# Reading a minibinder interface on a DUF1284 protein

The target was a bacterial DUF1284 domain-containing protein. Its site consisted of a short exposed strand, flanked by helices and histidine-bearing loops.

Target sequence: MAATFPISHGPISSERMASIMRARPHHLLDIISQIGGGGEFRPHPYSHAVHTVAEQVMADPEVLITFLVGADDICDPCVHLVAGRCDDMLTHLDPPRSKQDYNDDLDRRLLAYFGMTEGQQITFRDYLRIIRAHFDGLEQVCSHPGEDPAARRERLDHGLQHFGV

Starting minibinder, 87 residues: MSRDDDLSLFLRRKFELSGSRFVADVYYDDDDDSVVLEIDKDGEEIYEIELKDDIDDDELDNPDFYFNVAKKWLSENGYDMDEYKYV

Predicted starting complex, target first:
């Protein structure tokens, strides 16, 4: 009878595949780089969800990611998220810049570099493959003052290798 | 030591350097908004520094800032960072 459903197959798989995370491109890059550098993730003083998201992607690289520019699942519990925007400032820049504006600009450049669009939904593993495919030159897109680009590139490379990519 | 009540470990990085195991731990002190970096070599603390209040929020959220402080101290104290190994 076609109305009989084998419980052990479809519903469990669908529920796990329906797990969706909203993420800024650079947040995931930073997590991958920290993994590559031997980092361990702990609750942060700002209460943001980096450690929680890191656990999720390490446990299940097939989790679906909706890529966005703006406040994401990492930002949601952060003490600096006020009225949907980060109220933090990058005071070491001259002139100082809104952290929200700086990160939005970086994430737009990353999406463009990867050939991705805002709102695109792919698995974390697919994102890792995109990073690997565009690996050469990536360090120029997400440069950071005071950091050695070669060291950052090496950590990201090791982080990709952690996931078999 | 009795710092446990006011300190929260929020960053840890493990690495090998010249055959020794190192751990760099970063603690946040909620009472005075300060950060303490500790370096352990083979399970024993070899360095500890309280970082100044002028760490901005971007640096607090940047793990590489703290590792660069650790790397600088290790380099100045006779360790060859070219022998660094990821663990």
């Amino acid at each position: 009878m076609a109305a009989t459903f084998p419980i052990s197959h479809g519903p469990i798989s669908s529920e796990r595949m329906a797990s969706i995370m909203r993420a800024r491109p650079h947040h995931l890059l930073d997590i991958i780089s920290q993994i590559g550098g031997g980092g361990e993730f702990r609750p942060h003083p700002y209460s943001h969800a980096v450690h929680t998201v890191a656990e999720q992607v390490m446990a299940d690289p097939e989790v679906l990611i909706t890529f966005l520019v703006g406040a994401d699942d990492i930002c949601d519990p952060c003490v600096h998220l006020v009225a949907g925007r980060c109220d933090d400032m990058l005071t070491h820049l001259d002139p100082p810049r809104s952290k929200q504006d700086y990160n939005d600009d970086l994430d737009r450049r990353l999406l463009a570099y990867f050939g991705m669009t805002e709102g695109q939904q792919i698995t974390f593993r697919d994102y890792l493959r995109i990073i690997r495919a565009h690996f050469d030159g990536l360090e120029q897109v997400c440069s950071h003052p005071g950091e050695d680009p070669a060291a950052r590139r090496e950590r990201l490379d090791h982080g990709l290798q952690h996931f078999g990519v | 030591m009795s710092r446990d009540d006011d300190l929260s470990l929020f960053l840890r990085r493990k690495f090998e350097l010249s055959g020794s195991r190192f751990v760099a731990d970063v603690y946040y002190d909620d009472d005075d908004d300060s950060v303490v970096l500790e370096i352990d070599k083979d399970g024993e603390e070899i360095y500890e520094i309280e970082l100044k209040d002028d760490i901005d929020d971007d640096e607090l959220d940047n793990p590489d800032f703290y590792f660069n402080v650790a790397k600088k101290w290790l380099s100045e104290n006779g360790y060859d960072m070219d022998e660094y190994k990821y663990v």

All structures and outcomes here came from model predictions, and none from experiment.

At the start, the binder's first strand ran alongside the target's, with backbone hydrogen bonds from binder R12 and K14 to target E40 and G38. Each variant was made from, and compared with, the best design so far, which I'll call the template.

## 1. R13S

In the R13S variant, the predicted interaction with the target was greatly weakened. Binder R13 sat in the first strand near target R155, so removing its charge might have looked helpful. With serine, however, the binder could not be placed reliably. The long side chain presumably offered something that outweighed the repulsion.

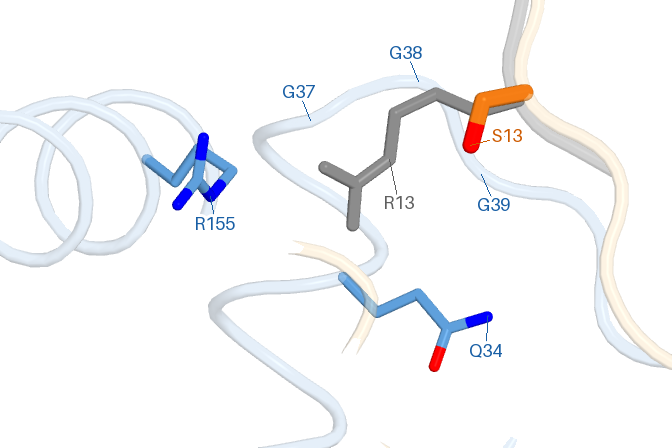
R13S, with the old side chain in gray, the new one in orange, and target Q34, G37, G38, G39 and R155 in blue. These views use one predicted model apiece and draw its polar contacts as dashes; some don't hold up in repeat predictions, and the text doesn't count them.

## 2. R12Y/Y86N

The binder bearing R12Y/Y86N was predicted to engage the target far less tightly than the template. Binder R12 had lain against target E40, while Y86, near the binder's C terminus, had covered target G37, E154, R155 and H158. No dependable binding arrangement emerged. Losing that broad aromatic contact was a plausible cause, but the changes weren't separated.

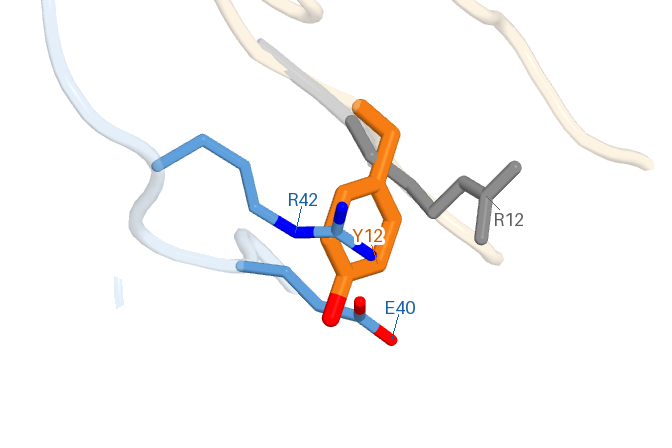
R12Y, with the variant laid onto the template's pose, beside target E40 and R42.

## 3. D61T

So here's the deal with D61T: it bound worse in the prediction. Binder loop residue D61 had made a hydrogen bond to target H48 and a salt bridge to target K99. Neutral, branched threonine cannot form that ion pair, which may have mattered, though the variant's placement was too uncertain to tell.

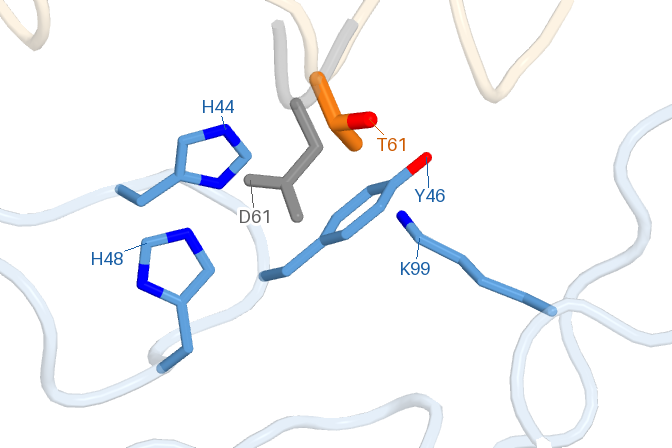
D61T with target H44, Y46, H48 and K99.

## 4. L60F/K71I

With L60F/K71I in place, the template was far outperformed in predicted binding. Binder loop residue L60 had touched target Y46 and made a backbone hydrogen bond to H44. Phenylalanine instead lay against target H44, P45 and Y46, a run of rings well suited to an aromatic partner. Binder R13 also gained a hydrogen bond to target Q34.

Position 71, in the binder's helix, made no lasting target contact before or after. That made F60 the likelier contributor, although neither change was tested alone. Both were carried forward.

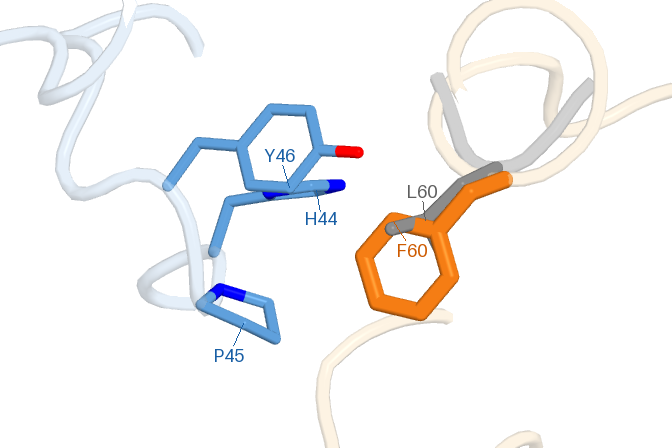
L60F with target H44, P45 and Y46.

## 5. D33K

Carrying D33K, the binder was expected to bind much like the template. Neither side chain at this position in the binder's third strand made steady contact with the target, which probably explained why a charge reversal was tolerated. The change was not kept.

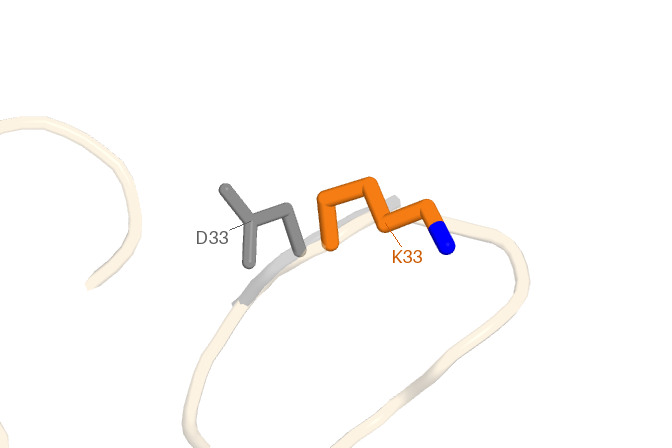
D33K, with no target residue close enough to draw.

## 6. R13S

Here's my read on R13S in the updated template: probably a large loss in predicted affinity, again. Binder R13 now hydrogen-bonded to target Q34 and rested against G37, while remaining near R155. Serine was likely too short to do either job, and the model again failed to settle on a complex.

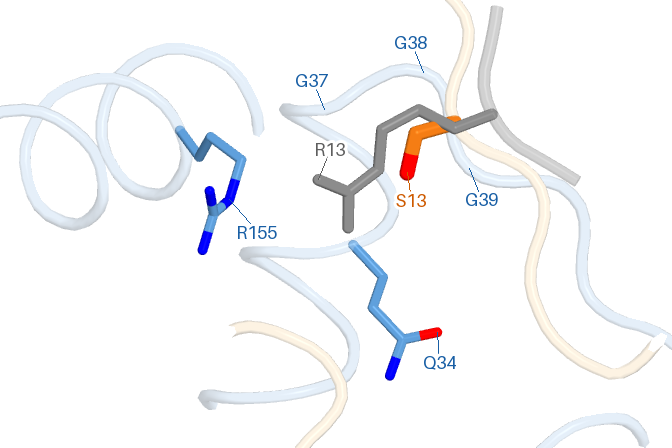
R13S with target Q34, G37, G38, G39 and R155.

## 7. R12H/Y86T

In the R12H/Y86T variant, the modelled interaction was severely weakened. Binder R12 had paired with target E40, and binder Y86 had by now added a hydrogen bond to target E154 to its packing. Both replacements shortened the side chain, and no trustworthy pose remained. As in variant 2, I couldn't assign the damage to either position.

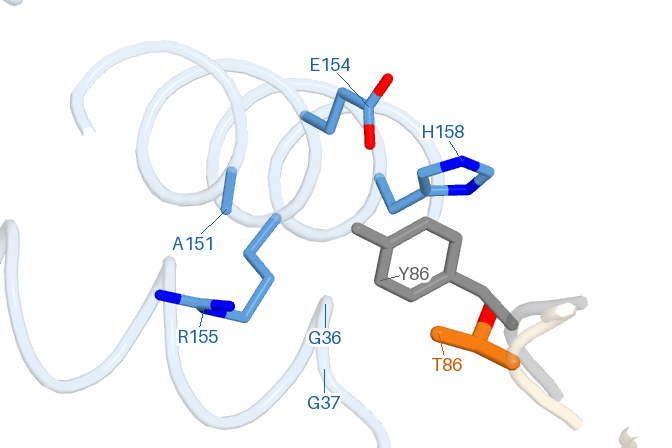
Y86T, with the variant laid onto the template's pose, among target G36, G37, A151, E154, R155 and H158.

## 8. F67I

The binder bearing F67I was computed to engage the target much less tightly than the template. F67, in the binder's helix, had only grazed target R155, and the variant could not be positioned with confidence. So faint a contact didn't explain the loss. The ring may have supported the binder's own fold.

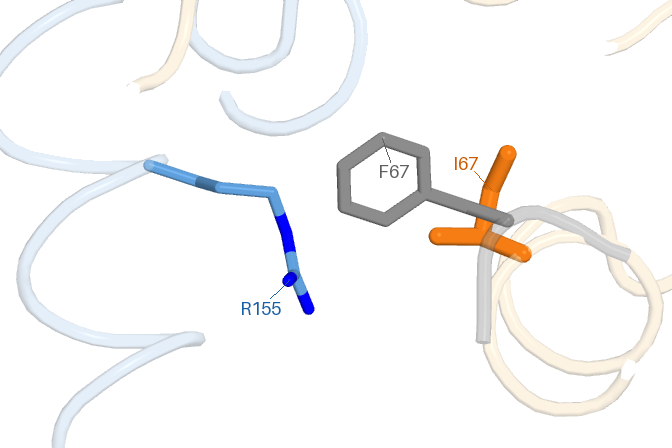
F67I with target R155.

## 9. L11F

The deal with L11F was that it bound better in the model. Binder L11 sat in the first strand without holding any target contact, whereas phenylalanine reached target G39, E40 and F41. Glycine leaves the backbone exposed, offering a flat ring somewhere to lie.

Next door, binder F10 gained a backbone hydrogen bond with target R42, extending the strand pairing. Together these gains apparently outweighed the lost salt bridge between binder D61 and target K99. L11F joined the template.

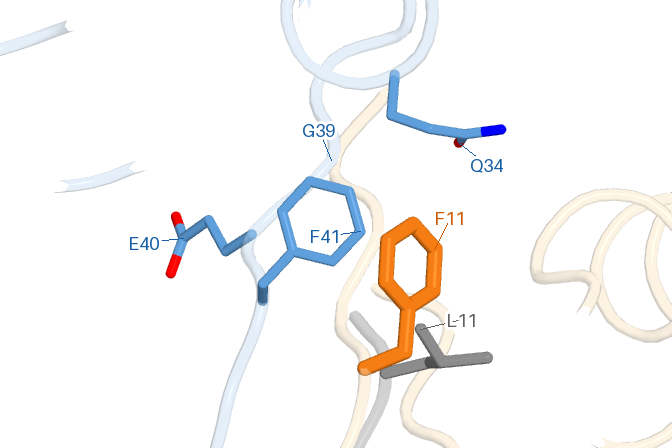
L11F with target Q34, G39, E40 and F41.

## 10. D56G

With D56G, the template was roughly matched as a predicted binder. Glycine removed this binder loop position's hydrogen bond to target T91. Meanwhile, binder D58 gained packing and a hydrogen bond with target H92, and binder D61 took over its salt bridge to target K99. The loop seemed able to compensate, and the template stayed as it was.

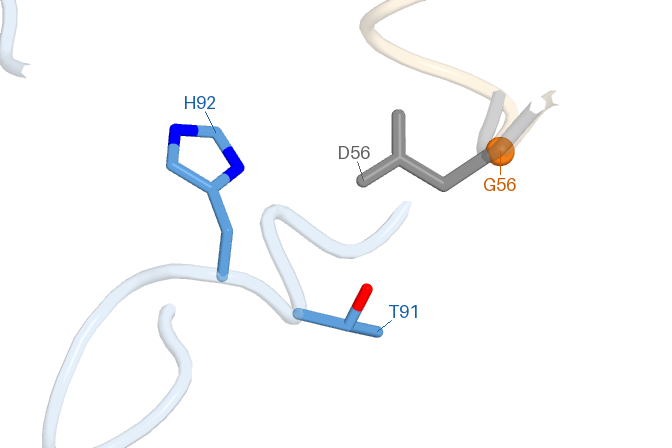
D56G with target T91 and H92.

## 11. Y86L

Carrying Y86L, the binder was predicted to bind worse than the template. Leucine still touched target G37, E154, R155 and H158, but lost the hydrogen bond to E154. Binder D58 and D61 also shifted their contacts with target H92 and K99. This single change suggested that aliphatic packing could not fully replace tyrosine's ring and hydroxyl, and Y86 stayed.

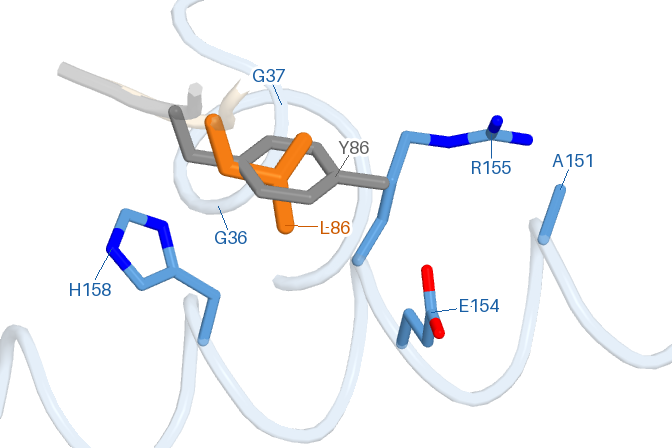
Y86L with target G36, G37, A151, E154, R155 and H158.

## 12. D64N

My read on D64N: probably a gain in affinity, going by the prediction. In the binder's helix, D64 had formed a salt bridge with target R155 but also sat near the negative E147. Asparagine gave up the bridge, kept a hydrogen bond to target Q34, and both touched and hydrogen-bonded to E147. Turning a repulsive neighbor into a partner was apparently worth the trade.

Elsewhere, binder F11 reached target Q34, binder E59 hydrogen-bonded to target H144, and binder D58 exchanged target K99 for H92. D64N was carried forward.

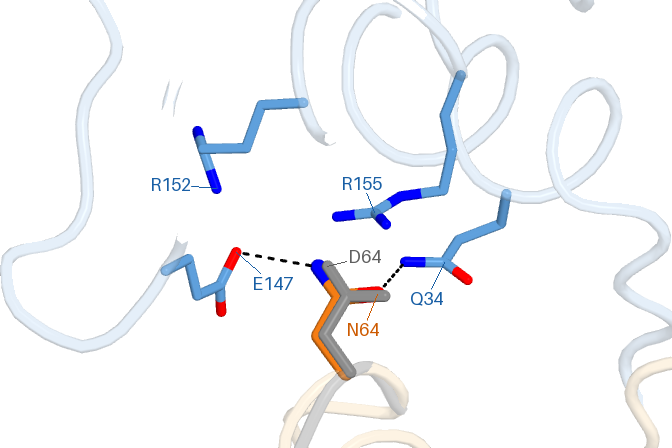
D64N with target Q34, E147, R152 and R155.

## 13. P63V

In the P63V variant, the computed interaction was weakened. Valine touched target Q34 as proline had, but binder E59 lost its bond to target H144, and binder D61 no longer nestled against target H44. Proline's rigidity at the start of the binder's helix may have helped position the preceding loop. P63 was retained.

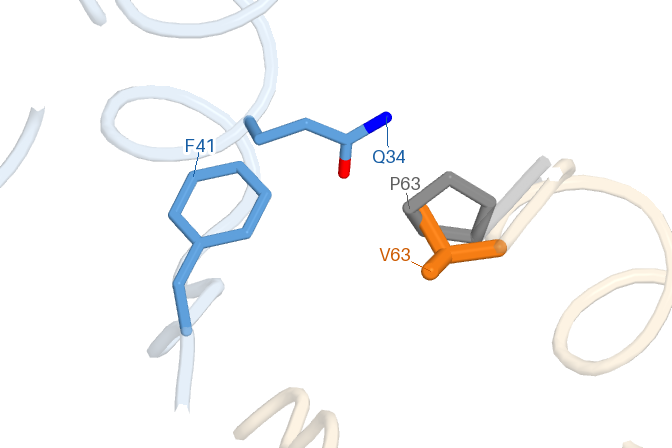
P63V with target Q34 and F41.

## 14. E59F/P63Y

The binder bearing E59F/P63Y was expected to engage the target less tightly than the template. Binder position 59 traded its hydrogen bond to target H144 for packing against H92, while position 63 moved from target Q34 to F41 and H44. Binder D58 gained a hydrogen bond to target T91. The new contacts seemingly didn't repay the loss of the glutamate, the proline or both, and neither change was kept.

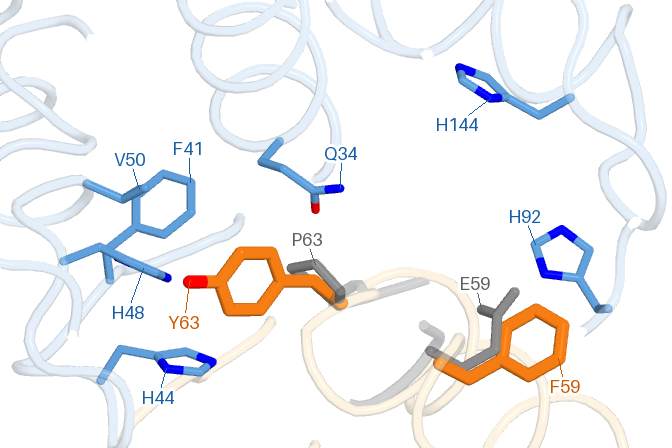
E59F/P63Y with target Q34, F41, H44, H48, V50, H92 and H144.

## 15. D61N/Y84A

Here's the deal with D61N/Y84A: predicted binding was far worse. Binder N61 kept the hydrogen bonds to target H44 and H48 but leaned on Y46 instead of H44. Binder loop residue Y84 had only brushed target G37, and alanine made no steady contact.

Binder D56 and D57 gained hydrogen bonds to target H92 and Y46, while binder F11, D58 and E59 lost interactions with target Q34, H92 and H144, respectively. Either the missing charge or lost internal support from Y84 could have been responsible. The template was unchanged.

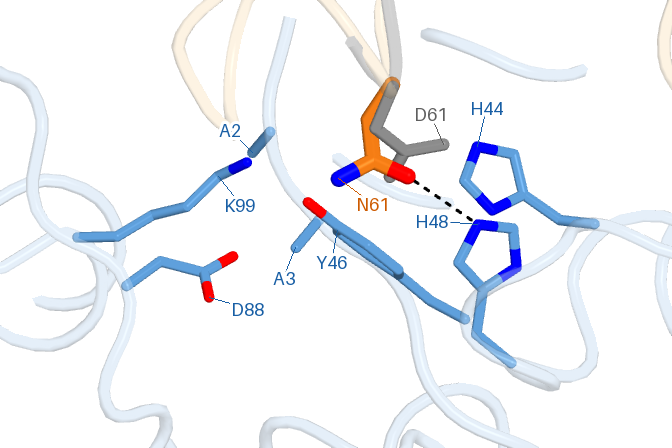
D61N with target A2, A3, H44, Y46, H48, D88 and K99.

## The resulting design

The best design was variant 12, carrying L11F/L60F/D64N/K71I. It was predicted to bind far better than the start, with a confidently modelled interface.

Final sequence: MSRDDDLSLFFRRKFELSGSRFVADVYYDDDDDSVVLEIDKDGEEIYEIELKDDIDDDEFDNPNFYFNVAIKWLSENGYDMDEYKYV

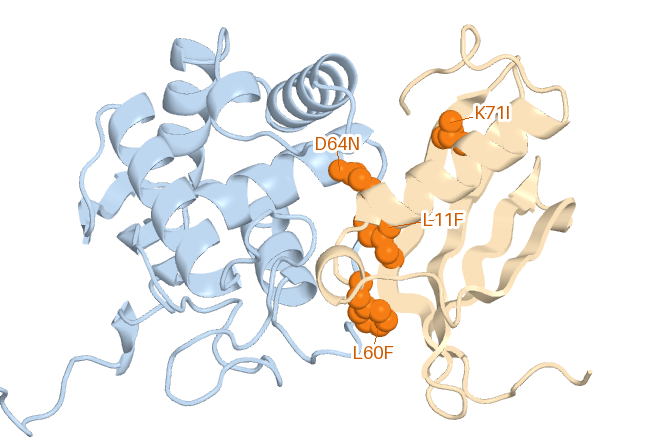
The final complex, with the target in pale blue, the binder in pale orange, and side chains that differ from the start as orange spheres.

## What this target wants

The predictions favored a binder strand paired with target G38, E40 and R42, carrying phenylalanine at 11 to cover the target strand and arginine at 13 to reach Q34 and G37. Around it, they favored tyrosine at binder position 86 against the target's E154 helix, and a neutral amide at 64 facing target Q34 and E147. In and beside the binder's loop, the preferred residues were aspartate at 61 for the target's histidines, proline at 63, and probably phenylalanine at 60 against target H44, P45 and Y46.

Binder positions 33 and 56 tolerated the changes tried. The predictions argued against shortening R13, replacing P63, swapping F67 or Y86 for aliphatic residues, and the paired changes at 12/86 and 61/84. Neither a nearby like charge nor a faint target contact was enough to mark a binder residue as expendable.